Fitting a minibinder to an ANTAR domain-containing protein

A phenylalanine, its ring available for packing, distinguished the binding site on an ANTAR domain-containing protein from Actinomycetes. A helical minibinder of 66 residues was modelled against it. All structures and outcomes were computed rather than measured, each sequence change being judged from the predicted interface.

Target sequence: MESTFEAVRAEALFASTLQMSQSPADADVRAAVTMTLRGIGVQGCVARVATEFGDHPETASPRMHWALRMIHHAYAESCTPEVFNAPRAALA

Starting binder: MEEEEELEELDEEEIELEKDYKRNKIKLMKKALKKMEKKGADSDPIEWVKERLKTSEKVFHLLVNN

Predicted starting complex, target first:
Amino acid sequence: MESTFEAVRAEALFASTLQMSQSPADADVRAAVTMTLRGIGVQGCVARVATEFGDHPETASPRMHWALRMIHHAYAESCTPEVFNAPRAALA
Amino acid sequence: MEEEEELEELDEEEIELEKDYKRNKIKLMKKALKKMEKKGADSDPIEWVKERLKTSEKVFHLLVNN
Repeated sequence: MESTFEAVRAEALFASTLQMSQSPADADVRAAVTMTLRGIGVQGCVARVATEFGDHPETASPRMHWALRMIHHAYAESCTPEVFNAPRAALA
Repeated sequence: MEEEEELEELDEEEIELEKDYKRNKIKLMKKALKKMEKKGADSDPIEWVKERLKTSEKVFHLLVNN
């Protein structure tokens, strides 16, 4: 089951300018998440996800699947949620 | 990192941020779902959004009932 923190990261990557075809490294993925959250916020990322699913579901679906895979890979150590439960609110 | 586990560890401000996030996400994804269904989109994105909404509404109800 997906955590809220993981969901927010996947939505931010989805909303970012990174392309699936670029095969970005973990550091690029983490940077894209940070920059996108800083630029448009958690609510902005959700809005972009919703817009893409509504307007272009055929591209949104594989992009979200890609985003979840990339977040799982780039944040493998985030499976220890106790350490940063408080900081996740600060990411928004 | 289970959402229910995280809820038990959150303070009041974090709970309100989570509620705001889930509320808005549910609202916008329902709008997206309606648009997809109206245009006859493929079942894969529709079912994915339906499953995400189901999970999000469950978590949101847990947050509100505390």

The ring, target Phe53, was surrounded by binder Met36, Pro45, Trp48 and Val49. The binder's second helix ran along target Val46, Ala47, Val49 and Ala50, with salt bridges to target Glu11 and Asp55 on either side. All replacements below were in the binder, and each mutant was made from and compared with the running best, initially the starting design.

1. With p.Lys25Tyr + p.Met29Tyr + p.Arg52His, predicted affinity fell sharply. The salt bridges from Lys25 to target Glu11 and from Arg52 to target Glu2 disappeared, and every new side chain hydrogen-bonded to Glu11. The binder shifted, leaving target Thr4. Neutral donors may have compensated poorly for the lost charges, although no replacement was tested alone.

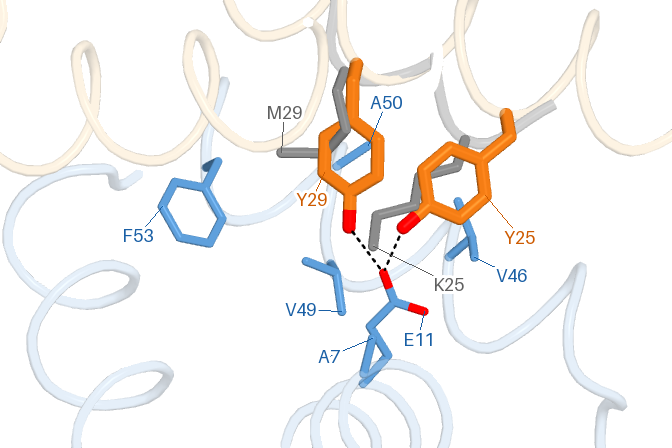
Replacements p.Met29Tyr and p.Lys25Tyr near target Glu11, Val46 and Val49, with old side chains gray, new ones orange and target residues blue. Here and below, any dashes link polar atoms that lie close in one sampled model; the discussion ignores those that don't recur across predictions.

2. The mutant p.Met1Leu + p.Glu5His + p.Asp20Ser scored about level with the running best and was not kept. Binder positions 1 and 5 made no lasting target contact, and serine, like aspartate, only grazed target Gln43.

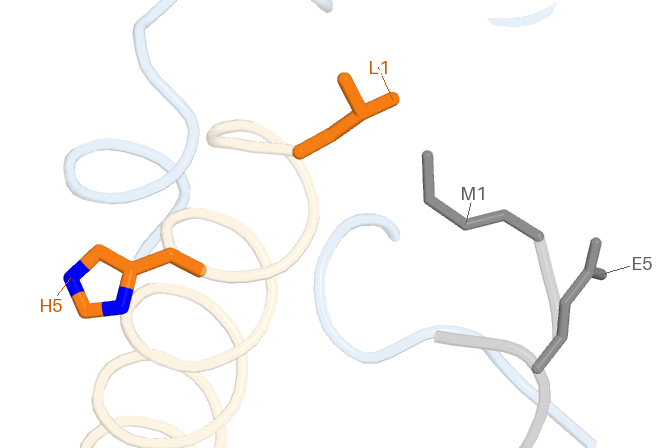
Replacements p.Met1Leu and p.Glu5His, with the old binder superimposed on the new pose and no target residue near enough to draw.

3. Predicted affinity was lower for p.Glu9Arg + p.Lys25Asn. Binder position 9 lay outside the interface. Asn25 still rested against target Val46 but, being short and neutral, lost the salt bridge to target Glu11, the likelier cause of the decline.

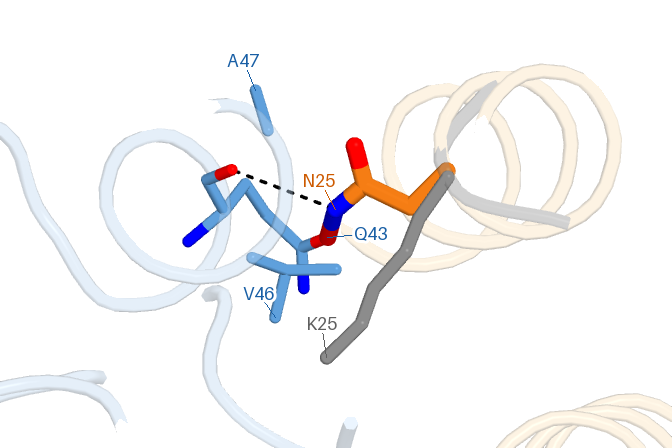
Replacement p.Lys25Asn beside target Gln43, Val46 and Ala47, with the old binder superimposed on the new pose.

4. After p.Met36Thr + p.Trp48Tyr, the modelled interface deteriorated greatly. Thr36 traded methionine's packing against target Phe53 for a hydrogen bond to its backbone, and binder Pro45 also left that residue. Tyr48 retained target Phe53 and Met64 and added His65, so suspicion fell mainly on the shorter, polar threonine.

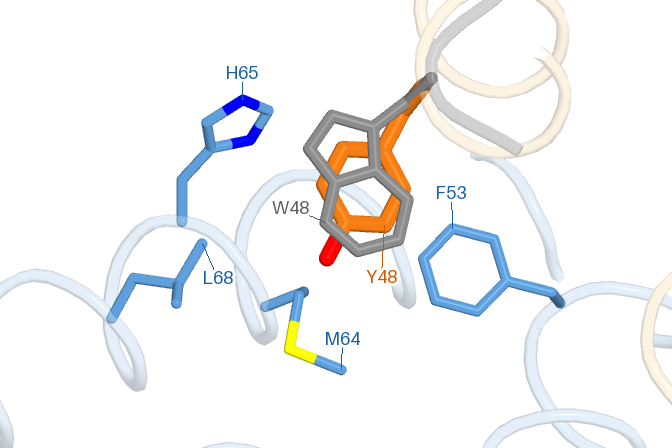
Replacement p.Trp48Tyr among target Phe53, Met64, His65 and Leu68.

5. The mutant p.Asn24Lys + p.Pro45Gly scored far below the running best. Lys24 preserved asparagine's contacts with target Gln43. Glycine, however, lost all of proline's packing against target Phe53, Pro57 and Ser61, suggesting that the rigid ring anchored the binder's third helix.

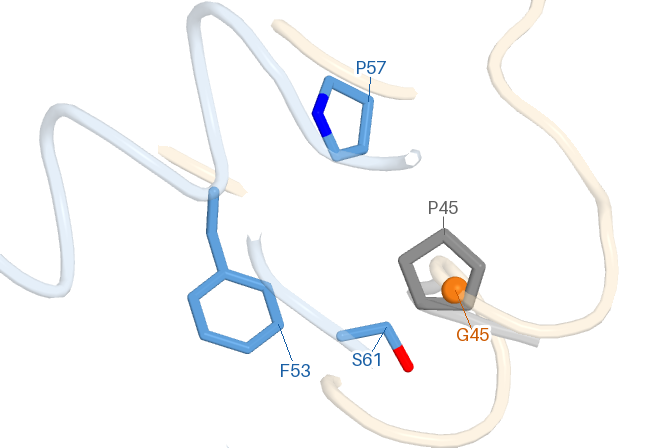
Replacement p.Pro45Gly facing target Phe53, Pro57 and Ser61.

6. Predicted affinity was much lower with p.Leu17Tyr + p.Met29Ile. Binder position 17 stayed clear of the target. Methionine had reached target Val49 and Ala50, whereas isoleucine held neither, perhaps because its branched chain was too short. Binder Pro45 also lost target Phe53.

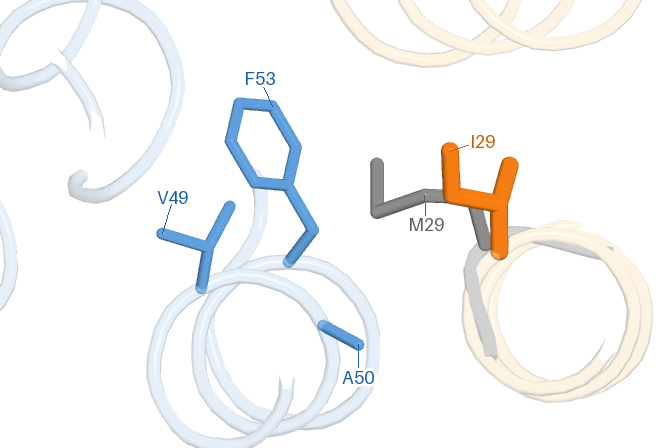
Replacement p.Met29Ile opposite target Val49, Ala50 and Phe53.

7. The combination p.Glu2Arg + p.Leu17Ile + p.Leu28Phe left predicted affinity about unchanged and was set aside. Phe28 covered target Val46 and Ala47 just as leucine had, so the larger side chain apparently added little. Arg2 merely brushed target Met1, and Ile17 remained outside the interface.

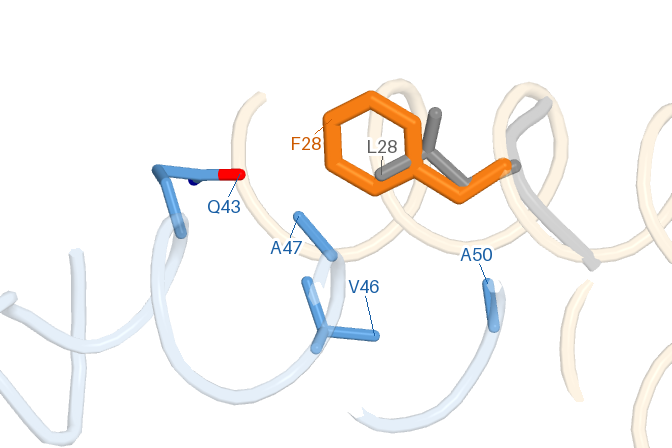
Replacement p.Leu28Phe near target Val46, Ala47 and Ala50.

8. With p.Glu6Gln + p.Asn24Phe, the modelled interface held steady, and the running best stood. Phe24 gave up a hydrogen bond to target Gln43 but packed against both Gln43 and Val46, possibly an even exchange. Binder position 6 lost only a glancing contact with target Ser3.

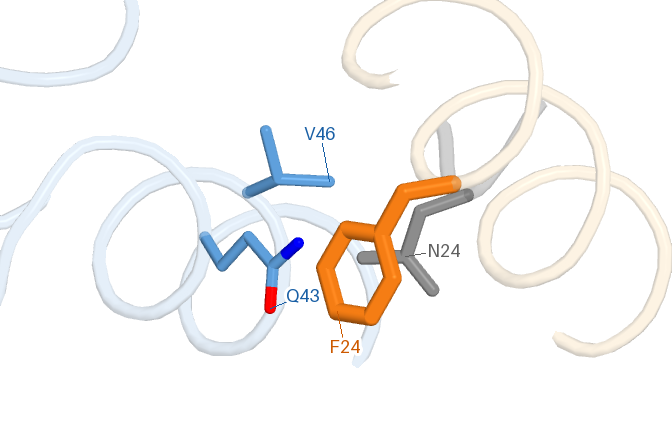
Replacement p.Asn24Phe beside target Gln43 and Val46.

9. Predicted affinity rose with p.Tyr21Asp + p.Met29Phe, which became the running best. Phe29 kept methionine's partners, target Val49 and Ala50, and its ring may have covered that nonpolar surface better. Asp21 touched only target Gln43, surrendering tyrosine's broad packing and hydrogen bond to target Glu11. The binder also shifted, letting its Asp44 hydrogen-bond to target His65, so the gain had no single clear source.

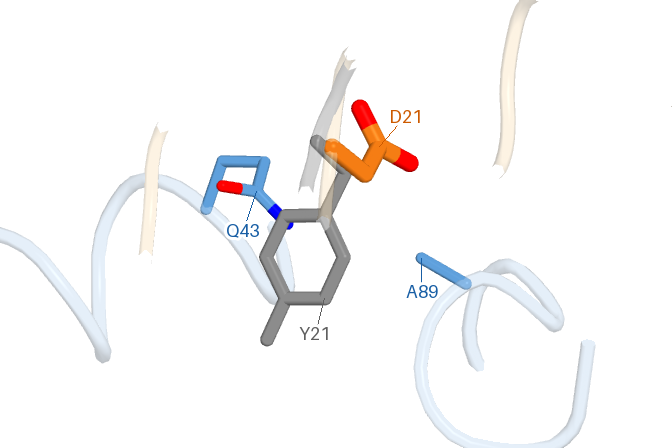
Replacement p.Tyr21Asp near target Gln43 and Ala89, with the old binder superimposed on the new pose.

10. The mutant p.Glu14Asp + p.Ala41Val scored below the running best. Binder position 14 had no stable partner, and Val41, in the loop between the second and third helices, met target Pro57 as alanine had. The contacts did not explain the decline.

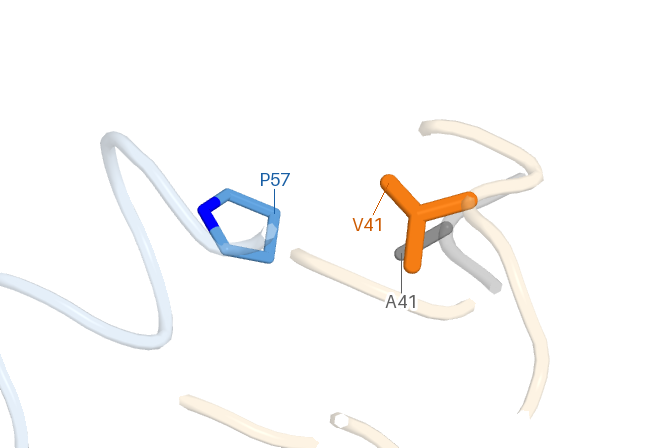
Replacement p.Ala41Val next to target Pro57.

11. With p.Lys35Tyr + p.Ala41Gly, predicted affinity fell steeply, and the binder could not be placed reliably. Lys35 had formed a salt bridge with target Asp55, and Ala41 had rested on target Pro57. Removing the charge, loosening the loop, or both could have been responsible.

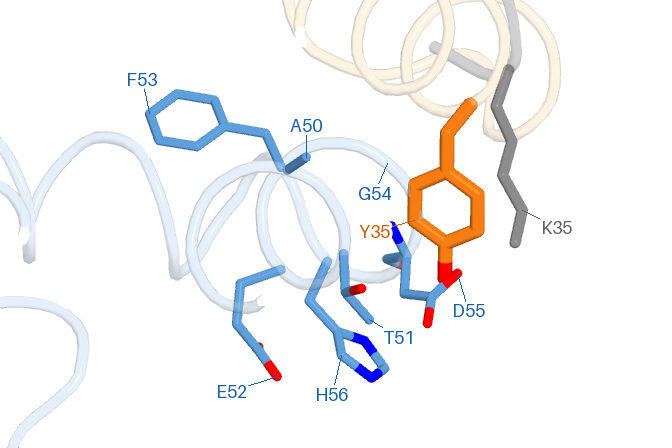
Replacement p.Lys35Tyr near target Gly54 and Asp55, with the mutant superimposed on the earlier design's pose.

12. The modelled interface improved with p.Glu2Asn + p.Asp21Tyr + p.Trp48Tyr, and all were carried forward alongside Phe29. The restored Tyr21 lay against target Val8, Val42 and Val46 and hydrogen-bonded to target Glu11, a plausible source of the gain. Tyr48 kept target Phe53 and Met64 but released target Val49, while Asn2 stayed free. Tyrosine's acceptance at 48 strengthened the case against Thr36 in mutant 4.

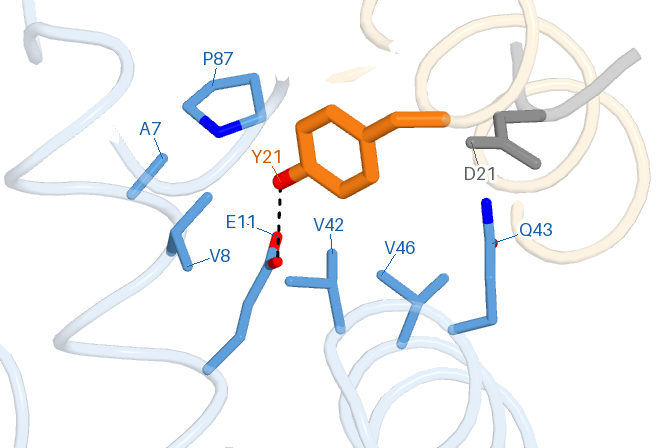
Replacement p.Asp21Tyr among target Val8, Glu11, Val42 and Val46.

13. The mutant p.Tyr21Asp + p.Asn24Phe scored roughly even with the running best and was not adopted. Asp21 retained only target Val42 from tyrosine's contacts but took over the hydrogen bond to target Gln43. Phe24 spread onto target Val46 and Ala47, perhaps making up for the missing ring.

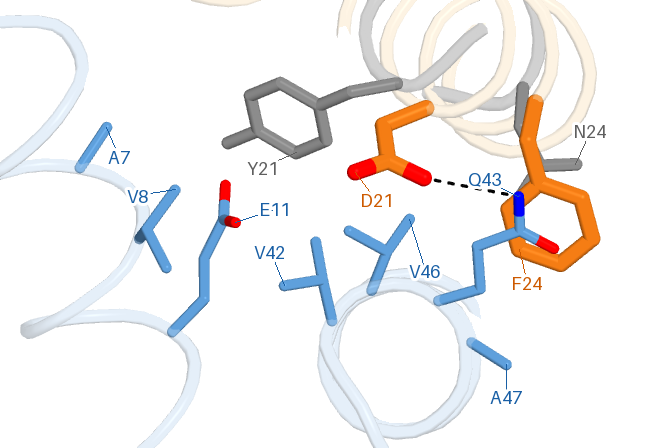
Replacements p.Tyr21Asp and p.Asn24Phe near target Val42, Gln43, Val46 and Ala47.

14. Predicted affinity was far lower for p.Leu17Arg + p.Phe29Lys + p.Arg52Tyr, and no dependable binding arrangement emerged. Lysine introduced a charge where Phe29 had covered target Val49 and Ala50, a likely penalty. Losing the salt bridge from Arg52 to target Glu2 may have contributed; Leu17 had lacked a partner.

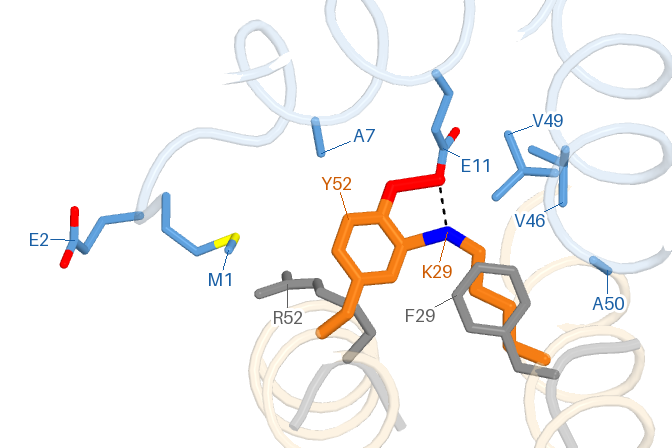
Replacements p.Phe29Lys and p.Arg52Tyr with target Glu2, Glu11, Val49 and Ala50.

15. Following p.Ile15Ser + p.Tyr21Asp + p.Thr55Arg, the modelled interface deteriorated. Asp21 reached only target Gln43, and binder Leu28 slipped off target Val46. Arg55 gained a salt bridge to target Glu2, while Ser15 lay outside the interface. Unlike in mutants 9 and 13, no new phenylalanine accompanied the loss of Tyr21, which may explain the difference.

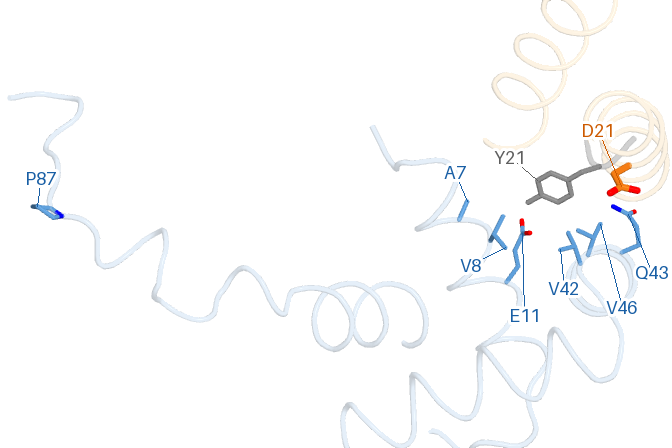
Replacement p.Tyr21Asp near target Val8, Glu11, Val42, Gln43 and Val46.

16. Predicted affinity hardly moved with p.Leu17Gln + p.Lys25Trp + p.Lys39Arg, leaving the running best in place. Trp25 kept target Val46 and exchanged the salt bridge to target Glu11 for a hydrogen bond, so charge there appeared dispensable, at least with binder Arg52 now pairing with Glu11. Arg39 preserved the hydrogen bonds to the backbone of target Gly54 and Asp55, and Gln17 found no partner.

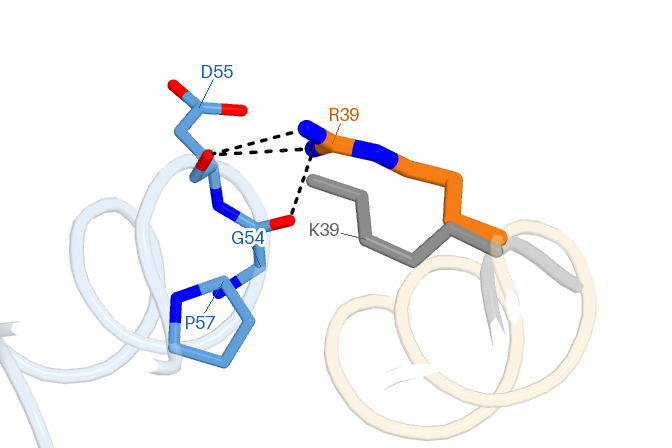
Replacement p.Lys39Arg beside target Gly54, Asp55 and Pro57.

17. The mutant p.Ala32Glu + p.Tyr48His + p.Arg52Ile scored on a par with the running best and was not retained. Glu32 extended from target Ala50 to Thr51 and Gly54. His48 kept target Phe53 and Met64 and hydrogen-bonded to target Ser61. These gains perhaps balanced the loss of the salt bridge to target Glu2 and of binder Asp44's hydrogen bonds to target Ser61 and His65.

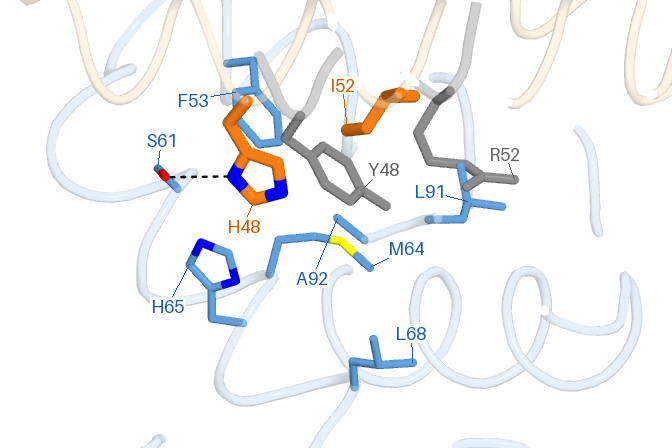
Replacements p.Tyr48His and p.Arg52Ile near target Phe53, Ser61, Met64 and His65.

The best design overall was mutant 12, with higher predicted affinity than the starting binder. Because Tyr21 had been restored, its net change was p.Glu2Asn + p.Met29Phe + p.Trp48Tyr.

Final binder: MNEEEELEELDEEEIELEKDYKRNKIKLFKKALKKMEKKGADSDPIEYVKERLKTSEKVFHLLVNN

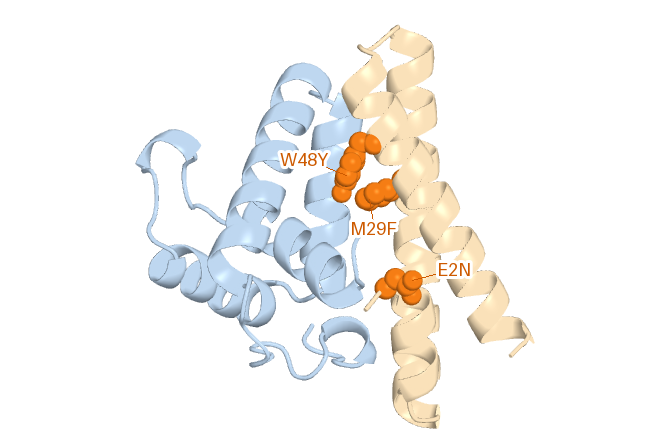
The whole final complex, with the target pale blue, the binder pale orange and side chains differing from the start shown as orange spheres.

Although replacements were always tested in combination, the predictions favored close, largely nonpolar packing around target Phe53 and Pro57, supplied by binder Met36, Ala41, Pro45, Val49 and an aromatic residue at 48. Along the target's valines and alanines, they favored phenylalanine at binder position 29, leucine or phenylalanine at 28, and tyrosine at 21, whose loss was tolerated only alongside a new phenylalanine on the same helix. At the polar edges, they favored a long hydrogen-bond donor at 25 for target Glu11, lysine at 35 for target Asp55, and lysine or arginine at 39 for the adjacent backbone. The choices to avoid, by the same predictions, were glycine at 45, threonine at 36, isoleucine or lysine at 29, asparagine at 25, paired tyrosines at 25 and 29 and, less certainly, valine or glycine at 41.